Predicted effects of residue replacements in a nanobody against an AIG2-like domain-containing protein

The target is a gamma-glutamylcyclotransferase AIG2-like domain-containing protein, with the sequence: MARRTGKKATQERLYIAYGSNLNLPQMERRCPTAKVVGSSEIKNYELLFRGVATVEPKEGASVPVLLWKIEALDEAALDRYEGWPHLYRKEMMDVELEGKRISAMVYVMNDVRFLGMPSESYYKVIEEGYQTAGFDTAVLEHALERTEEMMKQEESQYQQQRFHDLDGFHL
The starting design is a nanobody, numbered sequentially along the chain shown: EVKLVESGGGLVQPGGSLRLSCAASGSISSLDIVGWYRQTPGKQRDLVADINRDDSILYGDSVKGRFTISRDNTKNTVYLQMNSLKPEDTAVYYCYGNRYGGPDYWGQGTQVTVSS

Structure prediction before any mutation:
Amino acid sequence: MARRTGKKATQERLYIAYGSNLNLPQMERRCPTAKVVGSSEIKNYELLFRGVATVEPKEGASVPVLLWKIEALDEAALDRYEGWPHLYRKEMMDVELEGKRISAMVYVMNDVRFLGMPSESYYKVIEEGYQTAGFDTAVLEHALERTEEMMKQEESQYQQQRFHDLDGFHL
Amino acid sequence: EVKLVESGGGLVQPGGSLRLSCAASGSISSLDIVGWYRQTPGKQRDLVADINRDDSILYGDSVKGRFTISRDNTKNTVYLQMNSLKPEDTAVYYCYGNRYGGPDYWGQGTQVTVSS
């Protein structure tokens, strides 16, 4: 046996959802033993889309979230659906719930995808989750606008770098 | 887009067998997870079995040991071999697909009825 004593083998974990796992019917199918414990926000992050949802640092911004209590089998299921560790990585973030600081796990996308708008069906799943949780859907609309704006900025920066690099060609 | 179409459902006696097929109209290899869910009236869809891109397989507890999932990427098809069928296996069976982080894709469903 390589593991420590079995007393901690089934310890529960807190999980932060900011995207499609806000959708309660989806979570019930994926993680039948998971339970919502409340809502909060992750401060100094913004919601963006790289085809699917992620969060990235942004001073002064925040993203509304649900906190889930999950068991080891629930986390194993989430790892499958999130494509961990290749598509998403796990991080620990502090959030406030009922006046207490809580450390919880969150999936954050690795730097492996360009910014890109979500499909309509995927966006509807998140939107349904927002509505059920009582979150302001204007946050989702802003995330779409921010994603599109940043896509245009990346394209402009690429064109500007191309003109600079034509004298020395590096691409 | 991938479209999923199930076939092979029907009426079977307890203890019998059925083989379900799911044909994909797009490339099934573009999906990270493929598999089967089932639904009885008034209830949510329950996982029956799935296969990940890395070929790992997950079965629902109630079907483990009786059902076998497989796929054939060259035929764009996912199979569910169902043995030792019980009346409680009666349900609409849905083919299922997913890309990591993305939405679920569903077929229209095929009815399986297990009764004497």
Every structure and every change in binding described here is computed; none has been measured.

The first design carries p.Asn98Leu, in CDR3. This variant shows a large predicted loss in affinity against the starting design, which remains the running best. Asn98 makes only slight contact with the target's Arg30 and Tyr81, and with Leu98 the model finds no dependable placement of the binder on the target. Leucine lacks asparagine's polar amide, which may matter here, although so light a contact does not explain so large a loss.

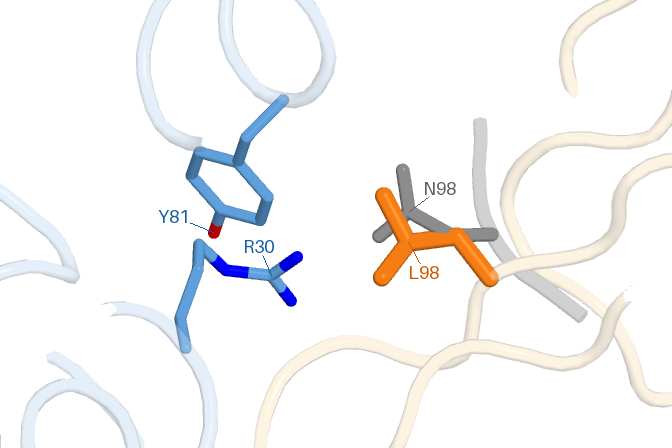
Close-up of p.Asn98Leu with target residues Arg30 and Tyr81; the old side chain is gray, the new one orange and the target's residues blue. Throughout, dashed lines are the polar contacts of just the one model drawn; a bond that most other predictions lack is treated as absent in the text.

The second design combines p.Asn52Trp in CDR2 with p.Tyr96Asp in CDR3. The p.Asn52Trp/p.Tyr96Asp variant is predicted to be a much weaker binder than the running best, which is retained. Asn52 hydrogen-bonds to the target's Arg80, while Tyr96 only grazes Arg30. Neither new residue has a trustworthy modelled contact. Tryptophan is far larger than asparagine and has no amide, so the bond to Arg80 is probably lost, but the pair does not show which replacement does the harm.

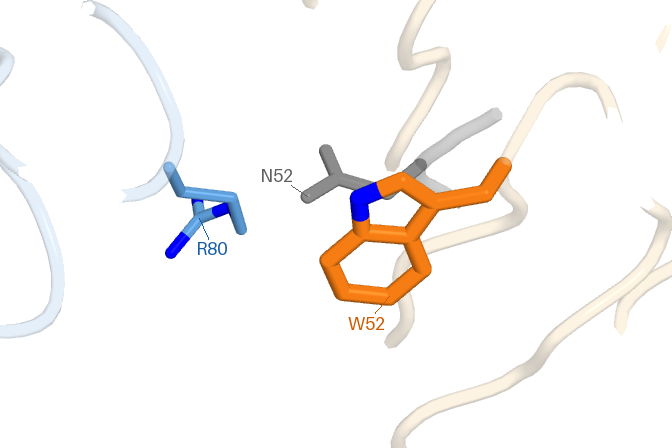
Close-up of p.Asn52Trp with target residue Arg80.

The next design is p.Gly102Ala, in CDR3. The predicted effect of p.Gly102Ala on binding, judged against the running best, is a large reduction, and the replacement is not kept. Gly102 lies lightly against the target's Arg30, Val52 and Tyr122. Alanine adds only a methyl group, yet the modelled complex no longer settles into a reliable arrangement. The likely reason is that there is little room for any side chain at this point.

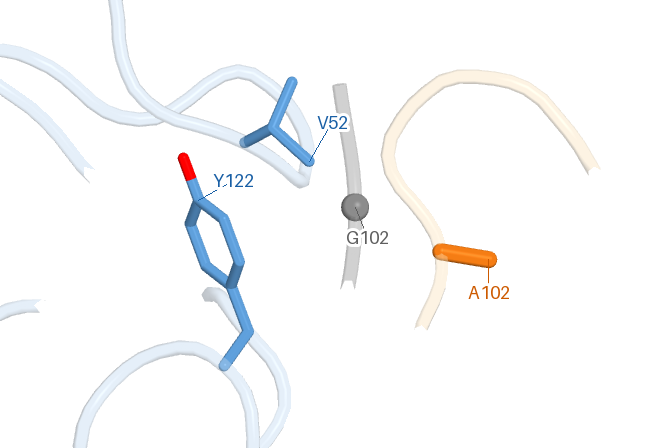
Close-up of p.Gly102Ala with target residues Val52 and Tyr122.

Two CDR1 positions change together in p.Ile28Leu/p.Asp32Asn. Regarding the target, this variant is predicted to be a worse binder than the running best, by a plain margin, and is set aside. Neither residue has a lasting contact with the target before or after the replacements, so the contacts do not explain the decline. Leucine closely resembles isoleucine, whereas asparagine removes a negative charge, but the two effects are not separated.

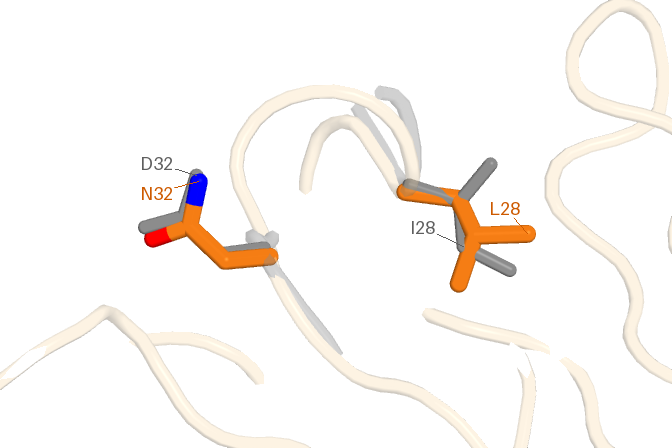
Close-up of p.Ile28Leu/p.Asp32Asn, with no target residue close enough to be drawn.

In CDR3, a further design makes the change p.Asn98Gly/p.Tyr100Ile. The predicted outcome for binding is a steep decline, and the running best is unchanged. Tyr100 packs against the target's Arg80 and Gly83, and Asn98 touches Arg30 and Tyr81 lightly. With both replaced, the binder has no convincing modelled position on the target. Isoleucine is greasy but not aromatic, so the loss of the tyrosine ring may contribute; the loss of the Asn98 side chain may too.

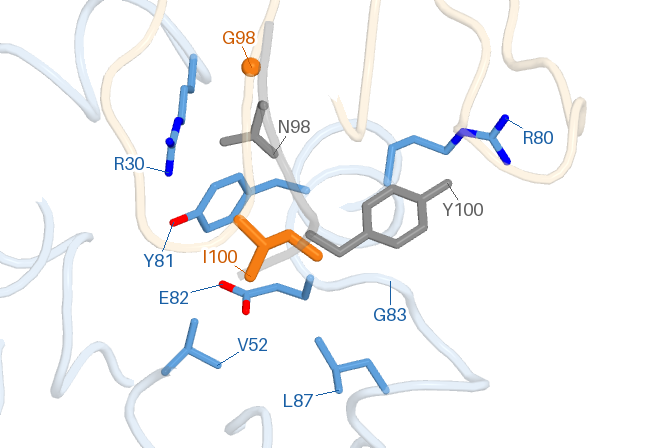
Close-up of p.Asn98Gly/p.Tyr100Ile with target residues including Arg30, Arg80, Tyr81 and Gly83.

The neighbouring glycines of CDR3 are both replaced in p.Gly101Ile/p.Gly102Arg. This variant has a greatly reduced predicted affinity, and neither replacement is carried forward. Gly101 forms a hydrogen bond between its own backbone and that of the target's Tyr81, and Gly102 sits lightly beside Arg30, Val52 and Tyr122. No firm contact is modelled for either new residue. Both add bulk where there was none, and arginine also brings a positive charge close to the target's Arg30. Either could be responsible.

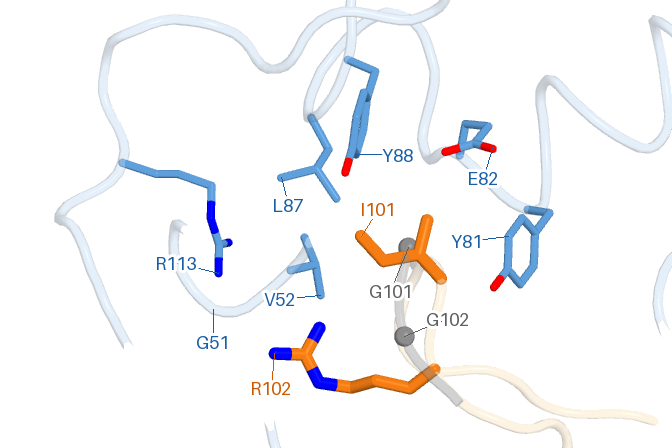
Close-up of p.Gly101Ile/p.Gly102Arg with target residues including Val52, Tyr81 and Tyr88.

Two arginines enter CDR3 in p.Tyr100Arg/p.Gly101Arg. The variant is predicted to be a far weaker binder than the running best, which stays in place. The replacements remove the Tyr100 ring that packs on the target's Arg80 and Gly83, and put a long side chain at Gly101, whose backbone bonds to that of Tyr81. The computed pose is too uncertain to assign new contacts. Positive charge near Arg80 is probably unfavourable, though bulk at position 101 is an equally plausible cause.

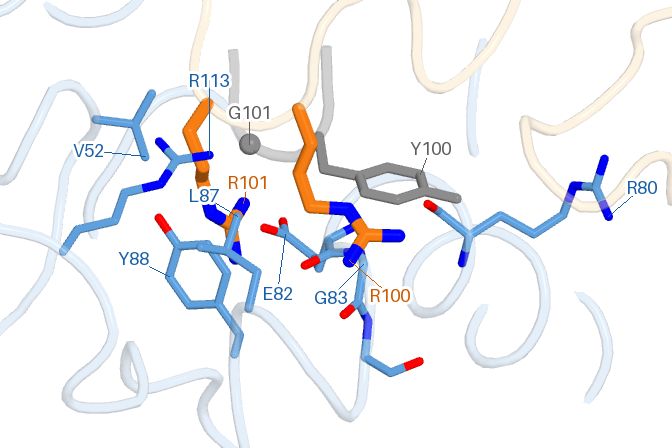
Close-up of p.Tyr100Arg/p.Gly101Arg, laid onto the earlier design's pose, with target residues including Arg80, Glu82 and Gly83.

The next CDR3 pair is p.Gly102Ser/p.Asp104Tyr. Its predicted effect on binding, relative to the running best, is a marked reduction, so both original residues remain. Asp104 forms salt bridges with the target's Arg29 and Arg30, which an uncharged tyrosine cannot replace. Gly102 has only slight contacts, but even alanine is predicted to be costly there, so serine may add to the harm. The modelled complex gives no secure contacts from which to divide the blame.

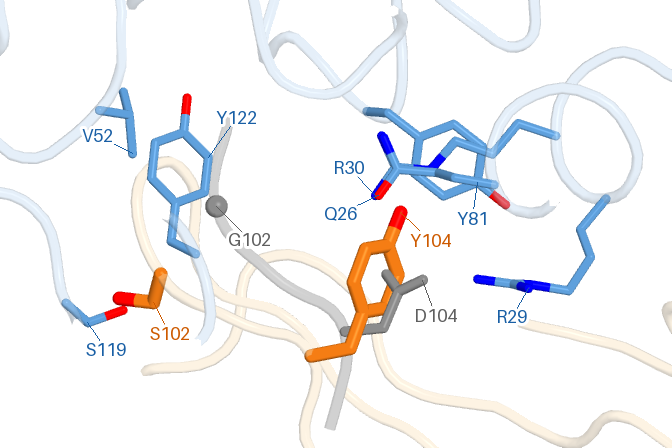
Close-up of p.Gly102Ser/p.Asp104Tyr, laid onto the earlier design's pose, with target residues including Arg29, Arg30 and Tyr122.

Position 98 is revisited with p.Asn98Asp. Regarding the target, this variant is predicted to be a much worse binder than the running best, which does not change. An acidic residue near the target's Arg30 might seem well suited, yet the model gives no reliable pose. Aspartate is close to asparagine in size but lacks its amide, as do leucine and glycine. That shared difference is a possible reason, though the light contacts with Arg30 and Tyr81 leave the size of the loss unexplained.

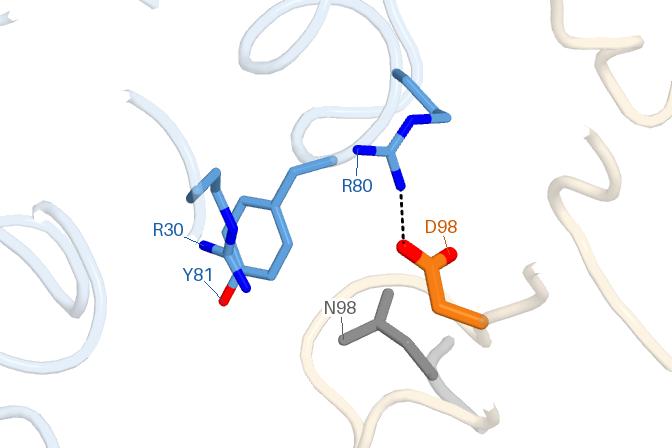
Close-up of p.Asn98Asp with target residues Arg30, Arg80 and Tyr81.

Another single replacement in CDR3 is p.Gly102Leu. The predicted outcome for binding is a large decline, and Gly102 is retained. This glycine rests lightly near the target's Arg30, Val52 and Tyr122, and the leucine variant has no settled place on the surface. Leucine is much bulkier than alanine, and the same inference covers both: a side chain here probably crowds the close approach of the loop.

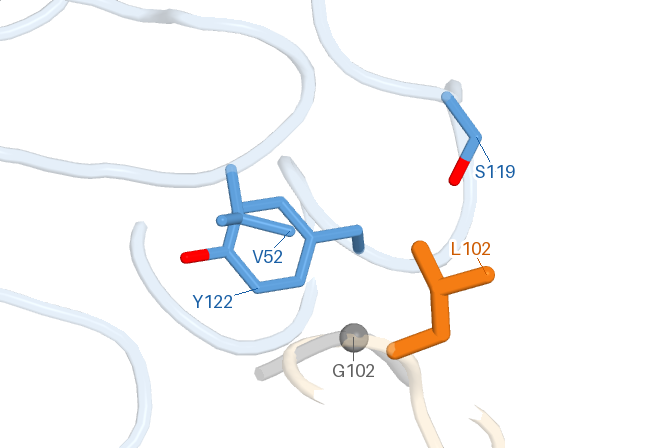
Close-up of p.Gly102Leu with target residues Val52, Ser119 and Tyr122.

CDR2 and CDR3 change together in p.Asn52His/p.Tyr96Ile. This variant shows a plain predicted loss in affinity and is not adopted. Asn52 hydrogen-bonds to the target's Arg80, and Tyr96 has a slight contact with Arg30. Neither histidine nor isoleucine gains a contact the model can support. Histidine is polar but lacks asparagine's amide and can carry a positive charge, which would suit Arg80 poorly. The contribution of position 96 remains unresolved.

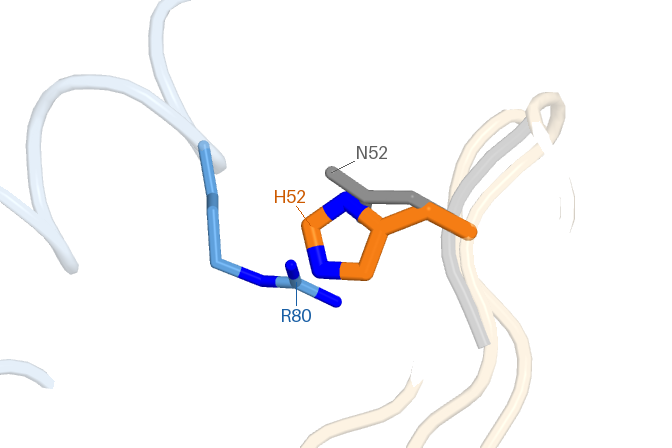
Close-up of p.Asn52His, laid onto the earlier design's pose, with target residue Arg80.

The following design is p.Asp50Glu/p.Tyr96Leu, again spanning CDR2 and CDR3. It is predicted to be a far weaker binder than the running best, which stands. Asp50 forms a salt bridge with the target's Arg80. Glutamate keeps the negative charge but is longer, and its fit may be poorer; leucine at position 96 meanwhile removes an aromatic ring that lightly touches Arg30. With no dependable pose for the pair, the loss cannot be assigned to either.

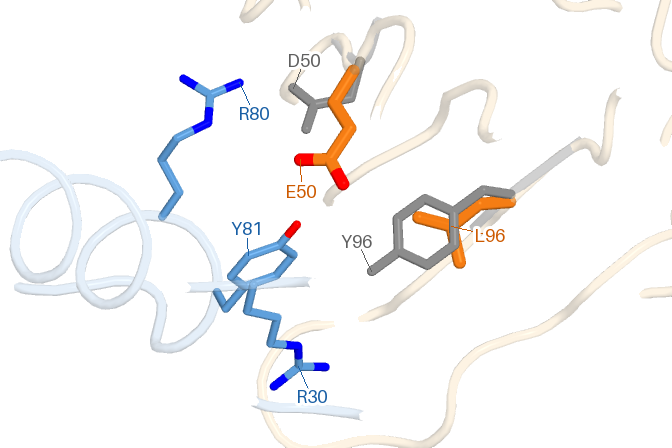
Close-up of p.Asp50Glu/p.Tyr96Leu, laid onto the earlier design's pose, with target residues Arg30, Arg80 and Tyr81.

A replacement in CDR1 is joined to one in CDR2 in p.Ile33Thr/p.Leu58Ile. The predicted effect on binding is an improvement, of plain size, and both replacements are carried forward in the new running best. Ile33 had packed against the target's Tyr81, and Thr33 has no lasting contact. Ile58 still packs on Arg80, as Leu58 did, which fits the similar size and greasiness of the two side chains. The contact lost at position 33 is evidently dispensable in this pair, but these contacts do not show where the gain comes from.

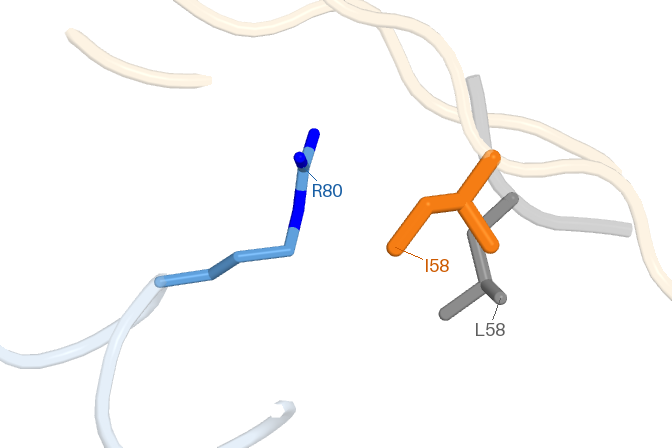
Close-up of p.Leu58Ile with target residue Arg80.

Built on that design, the next one carries p.Tyr100Thr in CDR3. Regarding the target, the variant is predicted to be a much worse binder than the running best, and Tyr100 is kept. In the running best, Tyr100 packs against the target's Glu82 and Gly83. With threonine, the model no longer supports a definite pose. Threonine is small and has no aromatic ring, so it probably cannot cover the same surface. This replacement stands alone, so the predicted loss belongs to position 100.

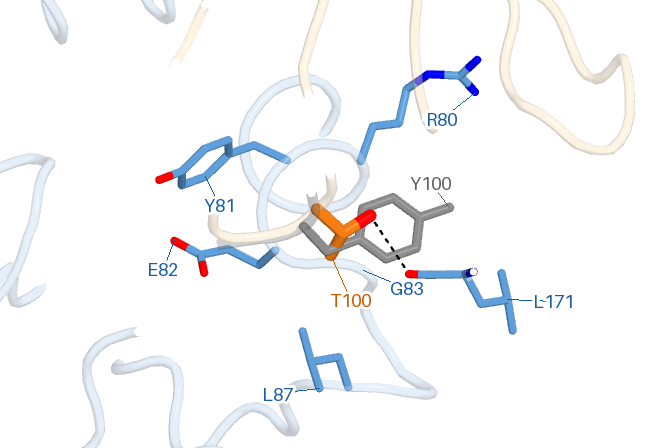
Close-up of p.Tyr100Thr with target residues including Arg80, Glu82, Gly83 and Leu87.

Next to it in CDR3, the change is p.Gly101Pro. The predicted outcome for binding is a severe decline, and the replacement is rejected. The backbone of Gly101 hydrogen-bonds to the target's Tyr81, including its backbone, and to Tyr122. None of these bonds can be relied on in the proline variant. Proline's ring adds bulk and stiffness to a residue that had neither, which probably disturbs this backbone pairing.

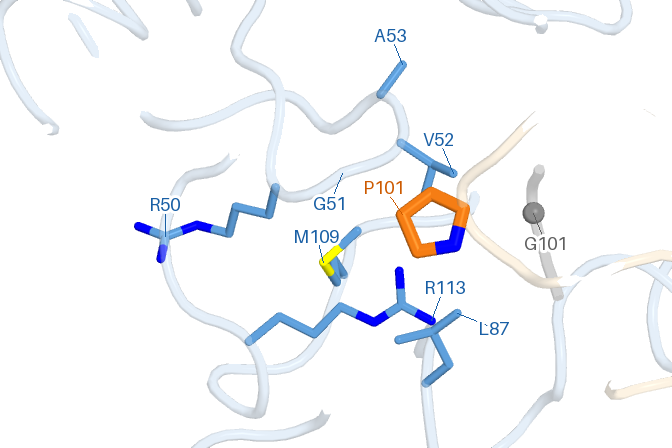
Close-up of p.Gly101Pro, laid onto the earlier design's pose, with target residues including Val52, Leu87 and Arg113.

The adjacent position changes in p.Gly102Met. This variant carries a large predicted loss in affinity, leaving the running best as it was. The backbone of Gly102 now hydrogen-bonds to the target's Tyr81, and with methionine no confident arrangement survives. Methionine is long and flexible, yet it fares no better than the compact alanine, which again suggests that the site favours having no side chain at all.

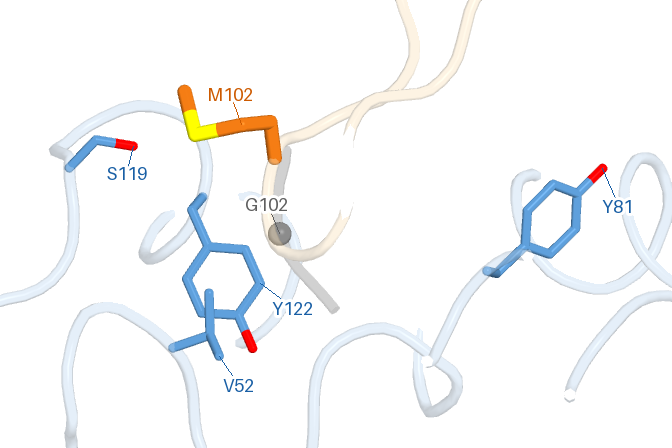
Close-up of p.Gly102Met with target residues Val52, Tyr81, Ser119 and Tyr122.

A further CDR3 pair is p.Gly101Trp/p.Pro103Val. It is predicted to be a far weaker binder than the running best, and neither replacement is kept. Gly101 contributes its backbone bonds to the target's Tyr81 and Tyr122, while Pro103 packs on Tyr122. The model places neither new residue reliably. Tryptophan's bulk at position 101 is a likely cause, since proline alone is already predicted to be harmful there; the effect of valine at 103 is not isolated.

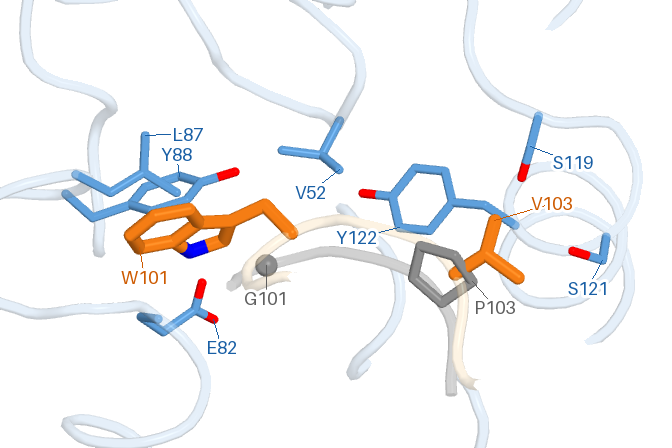
Close-up of p.Gly101Trp/p.Pro103Val, laid onto the earlier design's pose, with target residues including Val52, Tyr88 and Tyr122.

The design that follows carries p.Asp104Glu, in CDR3. Its predicted effect on binding, judged against the running best, is a plain improvement, and Glu104 is carried forward. Asp104 forms salt bridges with the target's Arg29 and Arg30. Glu104 keeps both and adds a hydrogen bond to Gln26, probably because it has the same charge on a longer side chain. Elsewhere, Asp50 gains packing on Arg80, while Asn98 gives up its packing on Tyr81.

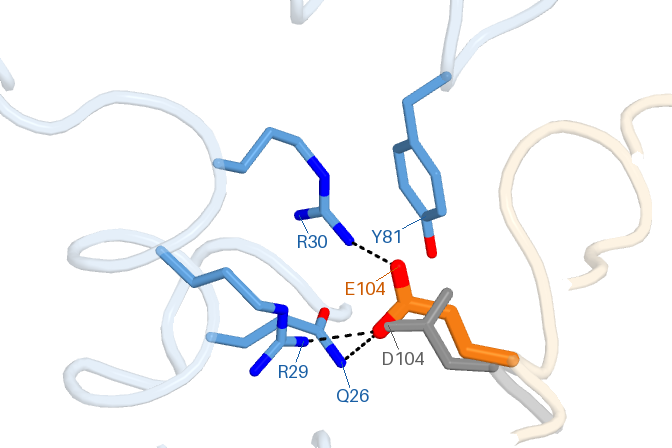
Close-up of p.Asp104Glu with target residues Gln26, Arg29, Arg30 and Tyr81.

The best design overall is therefore the starting nanobody with p.Ile33Thr/p.Leu58Ile/p.Asp104Glu. It is predicted to bind far better than the starting design, and its modelled interface is held with moderate confidence.

The final sequence is: EVKLVESGGGLVQPGGSLRLSCAASGSISSLDTVGWYRQTPGKQRDLVADINRDDSIIYGDSVKGRFTISRDNTKNTVYLQMNSLKPEDTAVYYCYGNRYGGPEYWGQGTQVTVSS

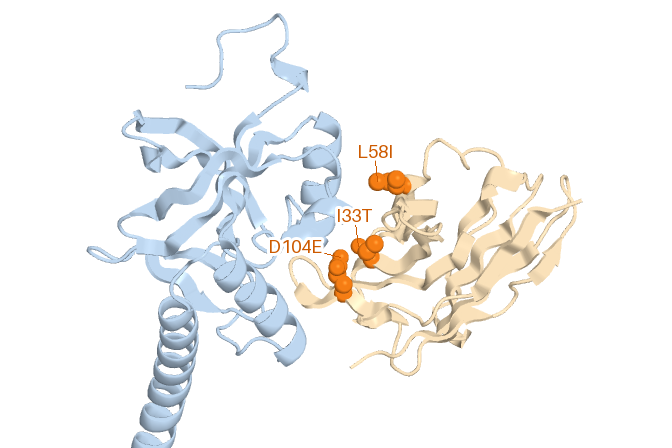
The whole final complex, with the target pale blue, the binder pale orange and the side chains that differ from the start shown as orange spheres.

The predictions favour a binder that answers this target's arginines with acidic and polar groups. At position 104, a negative charge facing Arg29 and Arg30 is favoured, with glutamate preferred to aspartate because it is also modelled to reach Gln26. Around Arg80, the final design uses Asp50 for a salt bridge, Ser56 for hydrogen bonds, and Asn52 and Ile58 for packing. Replacements at 50 and 52 were tried only in pairs, so keeping the original residues there is a cautious choice. In the framework, Gln44 bonds to Glu28 and Trp106 packs on Arg29; neither was varied.

The centre of CDR3 appears the least tolerant region. Position 100 favours an aromatic tyrosine, which packs on Glu82, Gly83 and Leu87 in the final model. Positions 101 and 102 favour glycine, whose backbone bonds to Tyr81 and, from 101, also to Tyr122. Side chains of any size tried at these two positions accompany large predicted losses, with proline at 101 and alanine, leucine or methionine at 102 doing so alone. Asn98 is also best left in place, although its contacts do not explain why: the final design improves even as its packing on Tyr81 disappears. By contrast, the greasy contact from position 33 seems expendable, at least alongside isoleucine at 58. What the predictions advise against is bulk at the two glycines, loss of the ring at 100, and loss of the negative charge at 104, though the last was seen only together with a change at 102.